Design review: a minibinder against a Roseateles acyl-CoA thioesterase

The binder covered a patch of a Roseateles acyl-CoA thioesterase where a helix, a strand edge and nearby loops presented greasy side chains, exposed backbone and a few charges. The starting design was a 65-residue minibinder with two helices. Nothing here was measured: every structure and outcome is a computed prediction.

Target sequence, possibly one domain of the enzyme: MRTPQASIAALDWTRTVAALPPGELHRTELIVPSLANHYGTLFAPEGLAMLGRVAYLTAAQHSVQPVVMASAGEIDFLVPVPVGALLHLHGRVTRIGASSLTVQVHAAIDEDAGASFREALRGSFELVAVDAEGRPVRLRLREGREGREGREGREGRQGVSAAAESELPYRPLGDPPAVAS

Starting binder: MSERDKRRILRFLRRQLRKRAIRYLFYEQLIANGYASPRIIRELRRIYREMNEIFEDYWEVKRSS

The two are predicted to dock like this:
Amino acid sequence: MRTPQASIAALDWTRTVAALPPGELHRTELIVPSLANHYGTLFAPEGLAMLGRVAYLTAAQHSVQPVVMASAGEIDFLVPVPVGALLHLHGRVTRIGASSLTVQVHAAIDEDAGASFREALRGSFELVAVDAEGRPVRLRLREGREGREGREGREGRQGVSAAAESELPYRPLGDPPAVAS
Amino acid sequence: MSERDKRRILRFLRRQLRKRAIRYLFYEQLIANGYASPRIIRELRRIYREMNEIFEDYWEVKRSS
């Protein structure tokens, strides 16, 4: 029986990428001094960027369309992450809607060469499938993904996409913001 | 400080951090997808500083008794 929250044990931090179920992603980050403040702990934006990149990549593995970050839900900072830490990030799709996916990402410090782990950050993210103009579209899953989360598409509402958009400064896009170098 | 006041302050700081995190991650994704501009980079730098300031306040309050 699962707890109301995903546990570290449920994520099995000892698994390699090759051993993960389809649609889950594992990434390891070494925390170098350039990512940390002068107290030797990871800057919050750097940790959030790591969570967000894993969330994006996890969602992109499910969707044949491009995905964009629509909202961030619960984000927790549990313990500071020191310089020199190996931070393990694990992303998993927890819900599939009509046009969106929810991705849960957990990050844990490897405290003793794989002998113990301490969860340090976690976040929940909504990603929306979009067309070439950046408008939300009905999500189409990559081959082999629909079996795990297939029922979500029938029960997802178009309102899920609209609700996600209303919770963020992000608006339905005709075009992406201009790129400049 | 009472435990009720502490919870209220932490909730406020978490909300302030969440608002900025959404914008930071959106711009980060734009850059990752090739949509970088001097304006986007300036906004990222500003948000980066603000998030760190809020984060320091958050830990300070969380440690207080």

Every swap was made in the binder, on the best design so far, called the parent.

Trial 1. Phe26→Glu/Tyr58→Met/Lys62→Tyr changed two second-helix contacts with target Phe77: Tyr58 lay against it and Lys62 hydrogen-bonded to its backbone. Phe26, on the first helix, had no lasting partner. The variant was dropped, with weaker predicted binding. It could not be placed reliably, leaving the cause open.

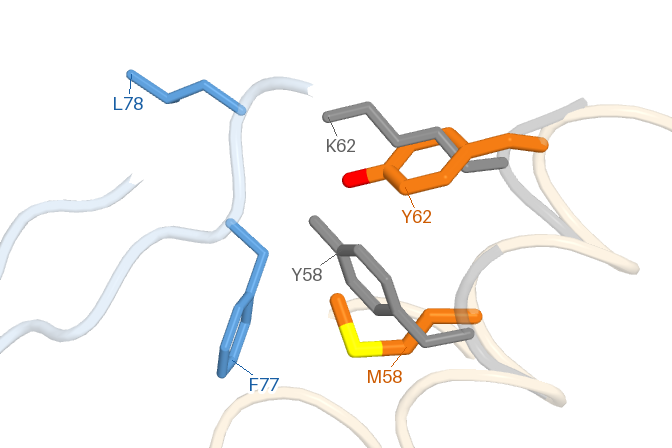
Lys62→Tyr and Tyr58→Met overlaid on the parent's pose near target Phe77 and Leu78, with old side chains gray, new ones orange and target residues blue. In every panel, a dashed line is a polar contact in that particular model; the discussion ignores those that don't recur across predictions.

Trial 2. Phe26→Glu/Trp59→Ile paired the same acid with a smaller replacement for Trp59, which spanned target Phe77, Leu78, Val79 and Pro80. These swaps were expected to weaken the complex. No dependable placement emerged, and the two effects could not be separated.

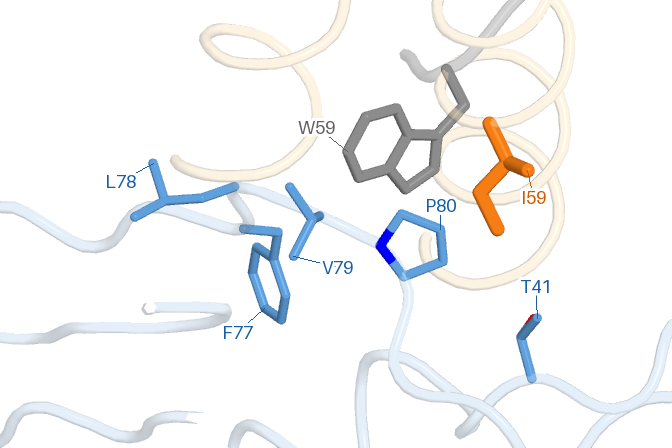
Trp59→Ile beside target Thr41 and Phe77 through Pro80.

Trial 3. Tyr48→Leu/Lys62→Tyr replaced Lys62 and a second-helix ring that rested on target Phe43, Pro45 and Glu46, hydrogen-bonding to the last. All told, the variant was predicted to bind more weakly. Its position was uncertain. Leucine cannot make that hydrogen bond, which may have mattered in this parent.

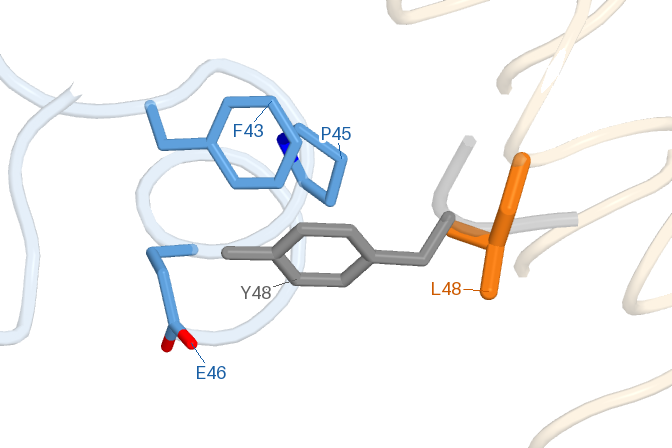
Tyr48→Leu beside target Phe43, Pro45 and Glu46.

Trial 4. Leu25→Arg/Leu30→Phe/Ser37→Tyr altered one contact, first-helix Leu25 against target Phe125. Leu30 and the loop residue Ser37 had no regular partners. This variant was set aside as a poorer predicted binder. It found no clear pose, possibly because arginine's charge was ill-suited to a greasy contact.

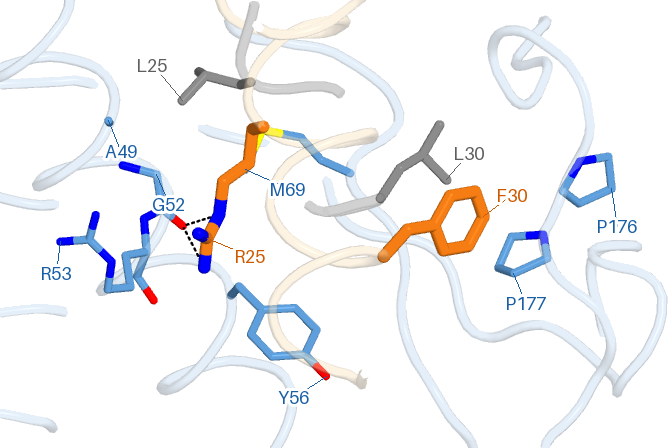
Leu25→Arg and Leu30→Phe near target Ala49, Arg53, Tyr56 and Met69.

Trial 5. Gln29→Pro/Tyr58→Met/Lys62→Tyr combined the two swaps near target Phe77 with one at first-helix Gln29, which touched target Tyr56 and hydrogen-bonded to the backbone of Val67 and Met69. A weaker complex was expected. No trustworthy pose resulted. Proline forfeits those bonds and tends to kink helices, although its companions had also failed without it.

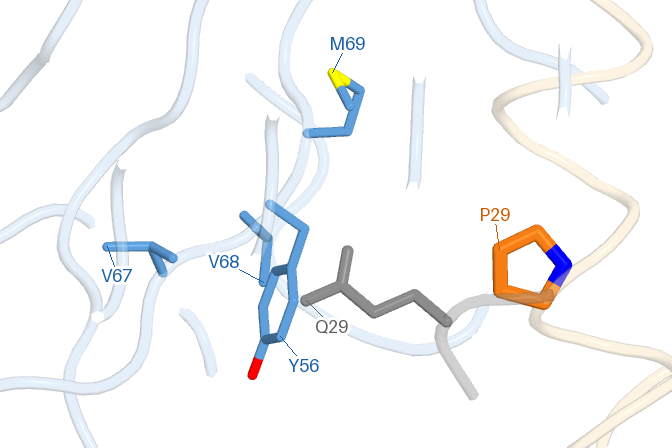
Gln29→Pro beside target Tyr56, Val67, Val68 and Met69.

Trial 6. Arg18→Phe/Phe26→Met/Glu28→Asp changed three first-helix positions. Arg18 hydrogen-bonded to the backbone of target Ala72 and Gly73, and Glu28 formed a salt bridge with target Arg53. Overall, predicted binding fell. The placement was unresolved, but phenylalanine cannot hydrogen-bond to a strand edge, a plausible cost.

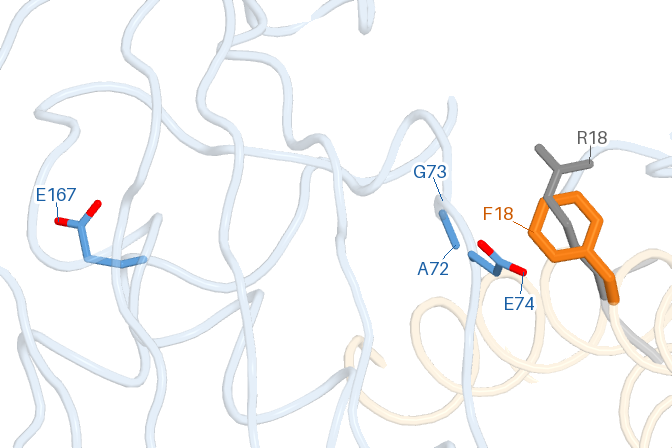
Arg18→Phe beside target Ala72, Gly73, Glu74 and Glu167.

Trial 7. Leu25→Phe/Glu28→Arg/Tyr48→Glu enlarged the residue against target Phe125, reversed the charge facing target Arg53 and replaced the ring bonded to target Glu46. The variant was dropped for weaker modelled binding. Without a credible pose, crowding at position 25 could not be distinguished from the charge changes.

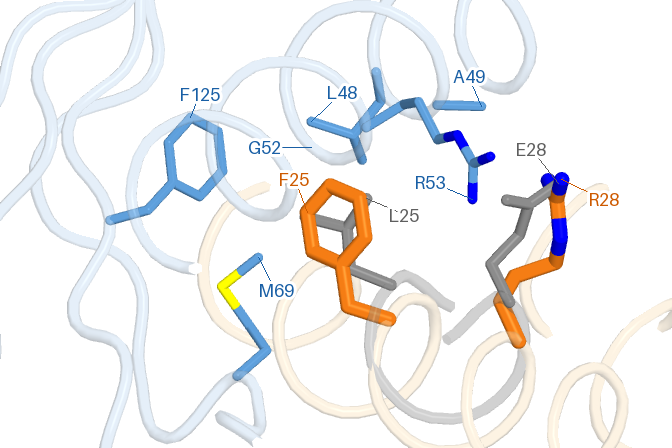
Leu25→Phe and Glu28→Arg near target Leu48, Ala49, Arg53 and Phe125.

Trial 8. Arg14→Gly/Phe26→Asp replaced Arg14, which only grazed target Ile75 and Asp76, and the unpartnered Phe26. The pair was expected to weaken the complex. No firm pose appeared, and the old contacts explained little. Glycine and aspartate both favor helices poorly, so the first helix may have suffered.

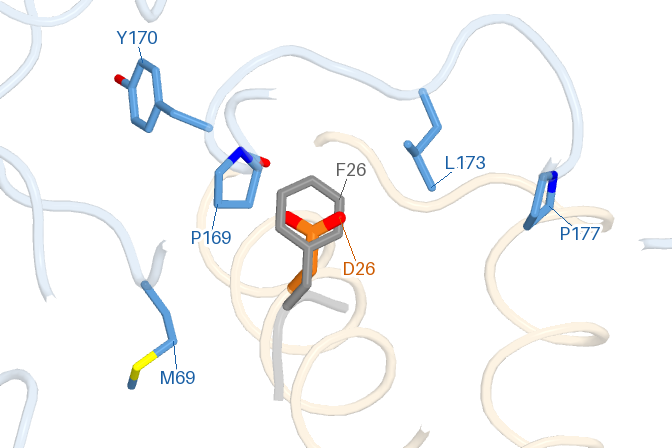
Phe26→Asp near target Met69, Pro169, Tyr170 and Leu173.

Trial 9. Glu28→Arg/Tyr48→Glu/Tyr58→Met changed the partners of target Arg53, Glu46 and Phe77, respectively. All told, the variant was predicted to bind far more strongly and became the parent. In a shifted pose, Arg28 formed a salt bridge with target Glu46, Glu48 lay on target Phe43 and Pro45, and Met58 met target Asp76. Binder Leu17 moved from target Phe77 to Ile75, while binder Arg18 and Asn52 each lost a backbone bond. The new charge pairing probably helped, but trial 7 had included both charge swaps, so keeping Leu25 or adding Met58 apparently mattered too.

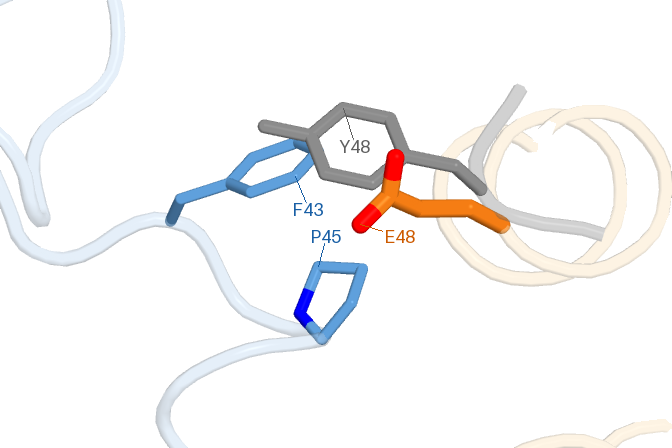
Tyr48→Glu beside target Phe43 and Pro45, with the old binder overlaid on the new pose.

Trial 10. Tyr24→Trp/Asn33→Tyr/Arg46→Ile enlarged first-helix Tyr24, which sat on target Pro45 and Leu48 and hydrogen-bonded to the Pro45 backbone. The other two lacked steady partners. The variant was dropped, with far worse predicted binding. It had no convincing placement; tryptophan may have been too bulky against the target helix.

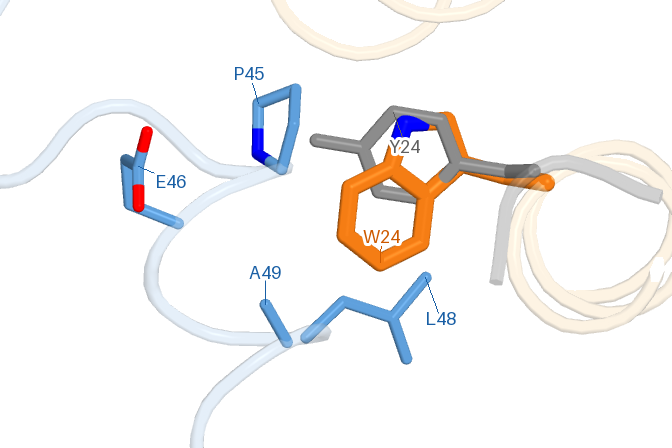
Tyr24→Trp beside target Pro45, Glu46, Leu48 and Ala49.

Trial 11. Phe55→Arg/Lys62→Gln removed a second-helix ring from target Ala44, Pro45 and Phe77, along with a lysine that paired with target Asp76 and bonded to the Phe77 backbone. A much weaker complex was expected. The pose became unreliable, perhaps because a long, charged side chain entered a nonpolar patch while a salt bridge disappeared.

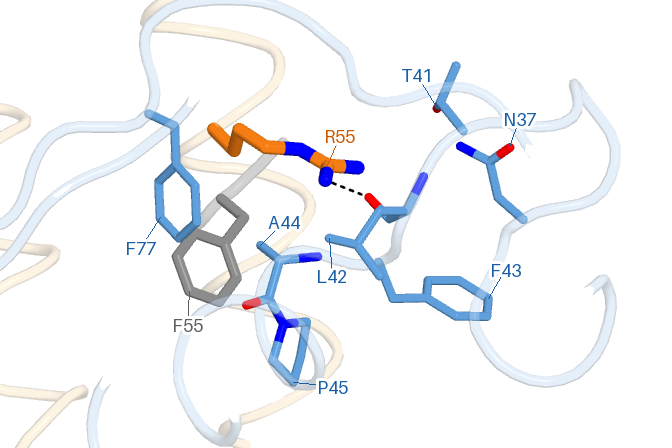
Phe55→Arg near target Phe43, Ala44, Pro45 and Phe77.

Trial 12. Arg18→Thr/Leu30→Asp shortened the residue lying along target Ala72 and Gly73 and put an acid at unpartnered Leu30. Overall, predicted binding fell sharply. The binder shifted, with Thr18 only skimming the strand and Asp30 hydrogen-bonding to target Tyr170 and the backbone of Leu173 and Gly174. Binder Lys62 lost its bridge to target Asp76. New contacts with the target's tail seemingly could not replace those at the main site.

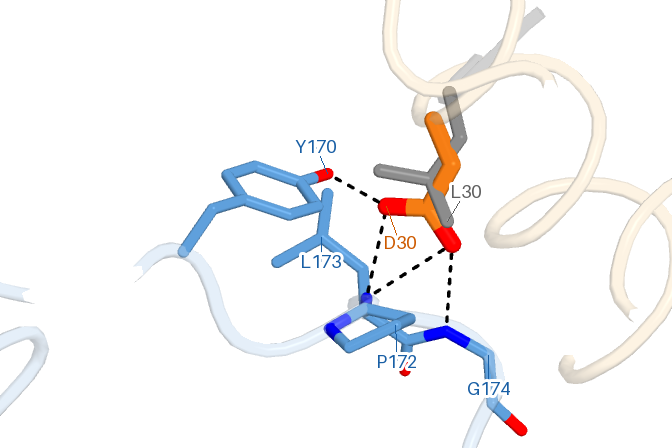
Leu30→Asp beside target Tyr170, Pro172, Leu173 and Gly174, with the old binder overlaid on the new pose.

Trial 13. Gln29→Glu/Asn52→Glu/Lys62→Tyr changed Gln29, by now without a partner, second-helix Asn52 on target Phe43, and the lysine paired with target Asp76. This variant was kept as the parent, with better predicted binding. The pose shifted and Glu29 stayed free. Glu52 reached target Phe43 and Pro45, while Tyr62 hydrogen-bonded to target Asp76 and lay on Phe77 and Leu78. Broader packing plausibly outweighed binder Arg14's approach to the like-charged target Arg122. Tyr62 had appeared in three losing variants, so any benefit likely depended on context.

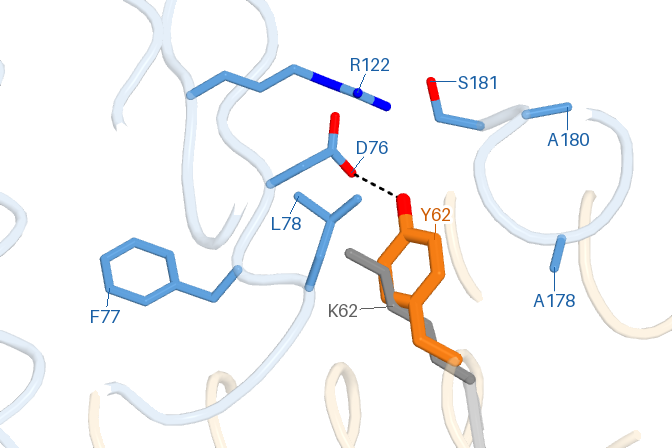
Lys62→Tyr near target Asp76, Phe77, Leu78 and Arg122, with the old binder overlaid on the new pose.

Trial 14. Phe55→Gly/Trp59→Ile shrank two aromatics. Phe55 covered target Ala44, Pro45 and Phe77, and Trp59 covered target Ala44 and Phe77 through Pro80. The swaps were expected to strengthen the complex greatly and were carried forward. Gly55 hardly reached the target, while Ile59 retained Phe77, Val79 and Pro80. As the pose shifted, binder Glu52 gained a hydrogen bond to the target Ala44 backbone. Less bulk may have let the helix seat better, though Ile59 had failed in trial 2 with different companions.

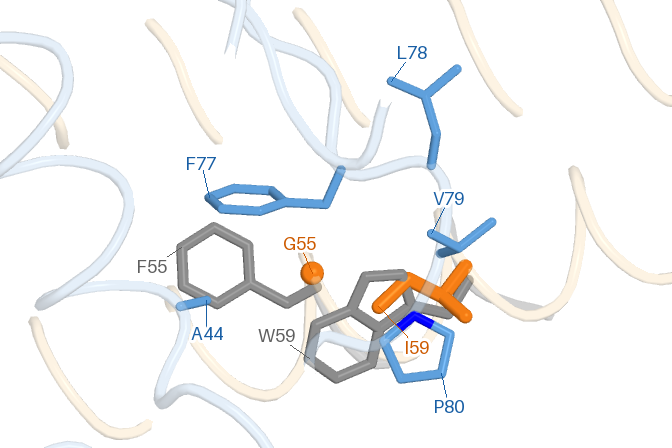
Trp59→Ile and Phe55→Gly beside target Ala44 and Phe77 through Pro80, with the old binder overlaid on the new pose.

Trial 15. Leu17→Val/Phe26→Glu shortened first-helix Leu17, which rested on target Ile75 and Phe77, and replaced a ring brushing target Tyr170 and Arg171. All told, the variant was predicted to bind far more weakly. It adopted a different pose, with Val17 on target Leu30 and Gly84, and Glu26 unpartnered. Valine may have been too short for the original patch, but every variant with an acid at 26 had also lost ground.

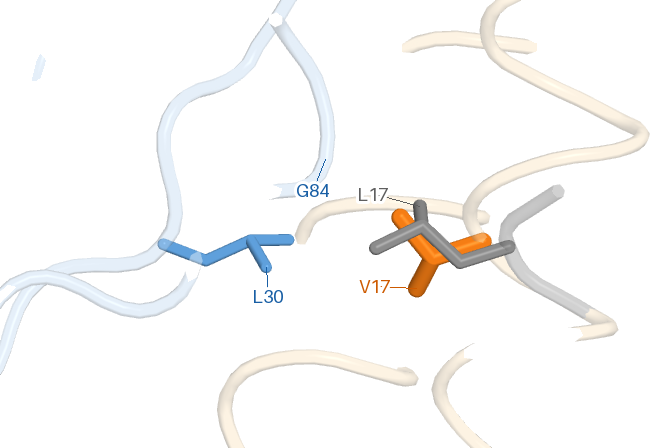
Leu17→Val beside target Leu30 and Gly84, with the old binder overlaid on the new pose.

Trial 16. Leu17→Ile/Ala21→Ile/Tyr24→Met/Met51→Leu reworked the greasy center. Leu17 touched target Ile75 and Phe77, Ala21 touched target Leu48, and Tyr24 and Met51 shared target Pro45 and Leu48. The variant became the parent, with stronger predicted binding. In a shifted pose, Ile17 kept both partners and Ile21 reached target Leu48, Ile75 and Phe125. Met24 retained only target Pro45, and Leu51 only Leu48. Filling the space at position 21 was the likeliest gain, though no variant isolated it.

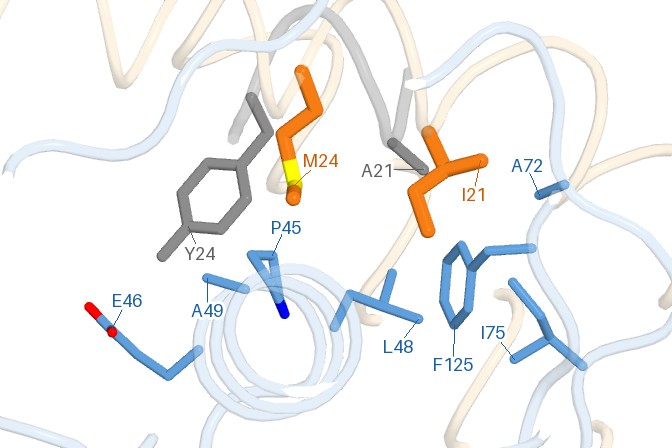
Ala21→Ile and Tyr24→Met near target Pro45, Leu48, Ile75 and Phe125.

Trial 17. Arg18→Gln/Phe26→Tyr/Glu56→Met changed Arg18 along target Ala72 and Gly73, the unpartnered Phe26, and second-helix Glu56, which grazed target Asn37 and Tyr39. The swaps were expected to leave the complex about as strong, so the parent stayed. Gln18 hydrogen-bonded to the backbone of target Ala72 and Gly73, Tyr26 met target Tyr170, and Met56 met target Tyr39. The contacts did not explain why these additions brought no gain.

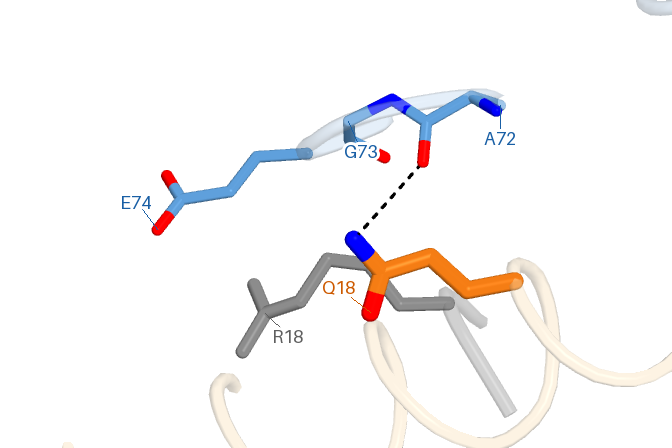
Arg18→Gln beside target Ala72, Gly73 and Glu74.

Trial 18. Glu29→Asp/Glu48→Lys/Glu52→Gln/Tyr62→Trp altered the free Glu29 and three contacts. Glu48 lay on target Phe43 and Pro45, Glu52 hydrogen-bonded to target Asn37 and the Ala44 backbone, and Tyr62 bonded to target Asp76. Overall, predicted binding was far weaker. No reliable pose remained. Losing two acids and the tyrosine hydroxyl may have disrupted the second helix's polar contacts.

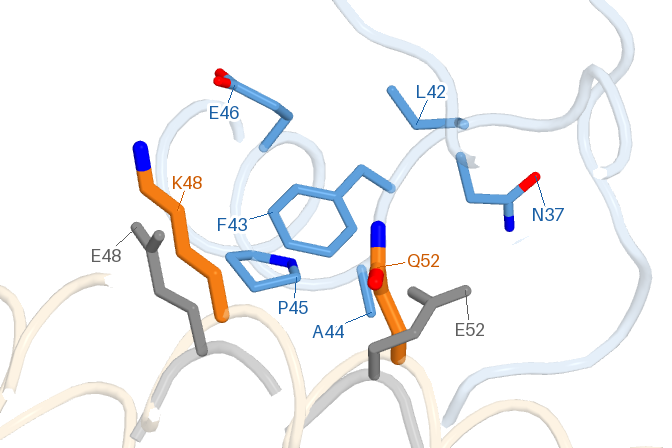
Glu52→Gln and Glu48→Lys overlaid on the parent's pose near target Asn37, Phe43, Ala44 and Pro45.

The best design came from trial 16 and also carried the swaps from trials 9, 13 and 14. It had a confidently modelled interface and far better predicted binding than the start.

Final binder: MSERDKRRILRFLRRQIRKRIIRMLFYRELIANGYASPRIIRELRRIERELEEIGEDMIEVYRSS

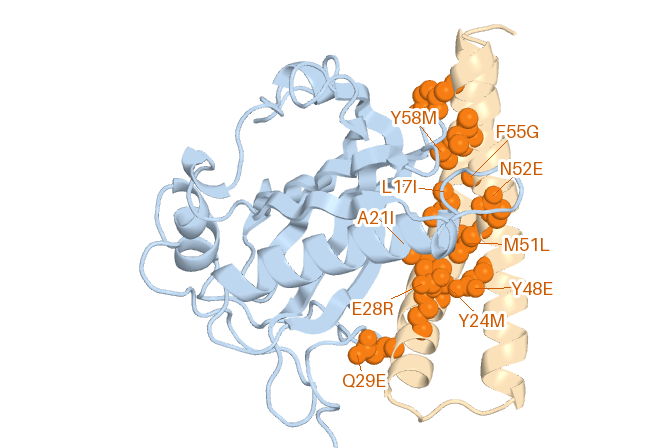
The whole final complex, with the target pale blue, the binder pale orange and side chains that differ from the start as orange spheres.

The predictions favored medium-sized nonpolar side chains at the center. Binder Ile17, Ile21, Met24, Leu25 and Leu51 covered target Pro45, Leu48, Ala49, Ile75, Phe77 and Phe125. Binder Met58, Ile59 and Tyr62 gathered around target Phe77, with glycine leaving room at binder position 55.

Around that center they favored matched polar groups: binder Arg14 with target Glu74 and Asp76, Arg28 with target Glu46, Glu52 with target Asn37 and the Ala44 backbone, and the Tyr62 hydroxyl with target Asp76. Binder Glu48 lay over target Phe43 and Pro45, and either arginine or glutamine at binder position 18 suited the strand edge.

They disfavored variants with arginine at binder position 25 or 55, large rings at 18 or 25, tryptophan at 24, short side chains at 17 or 18, an acid at 26, or proline at 29. Extra contacts with the target's tail brought no predicted gain. Because swaps always came in groups, and several appeared in both losing and winning variants, these preferences applied to combinations more securely than to single residues.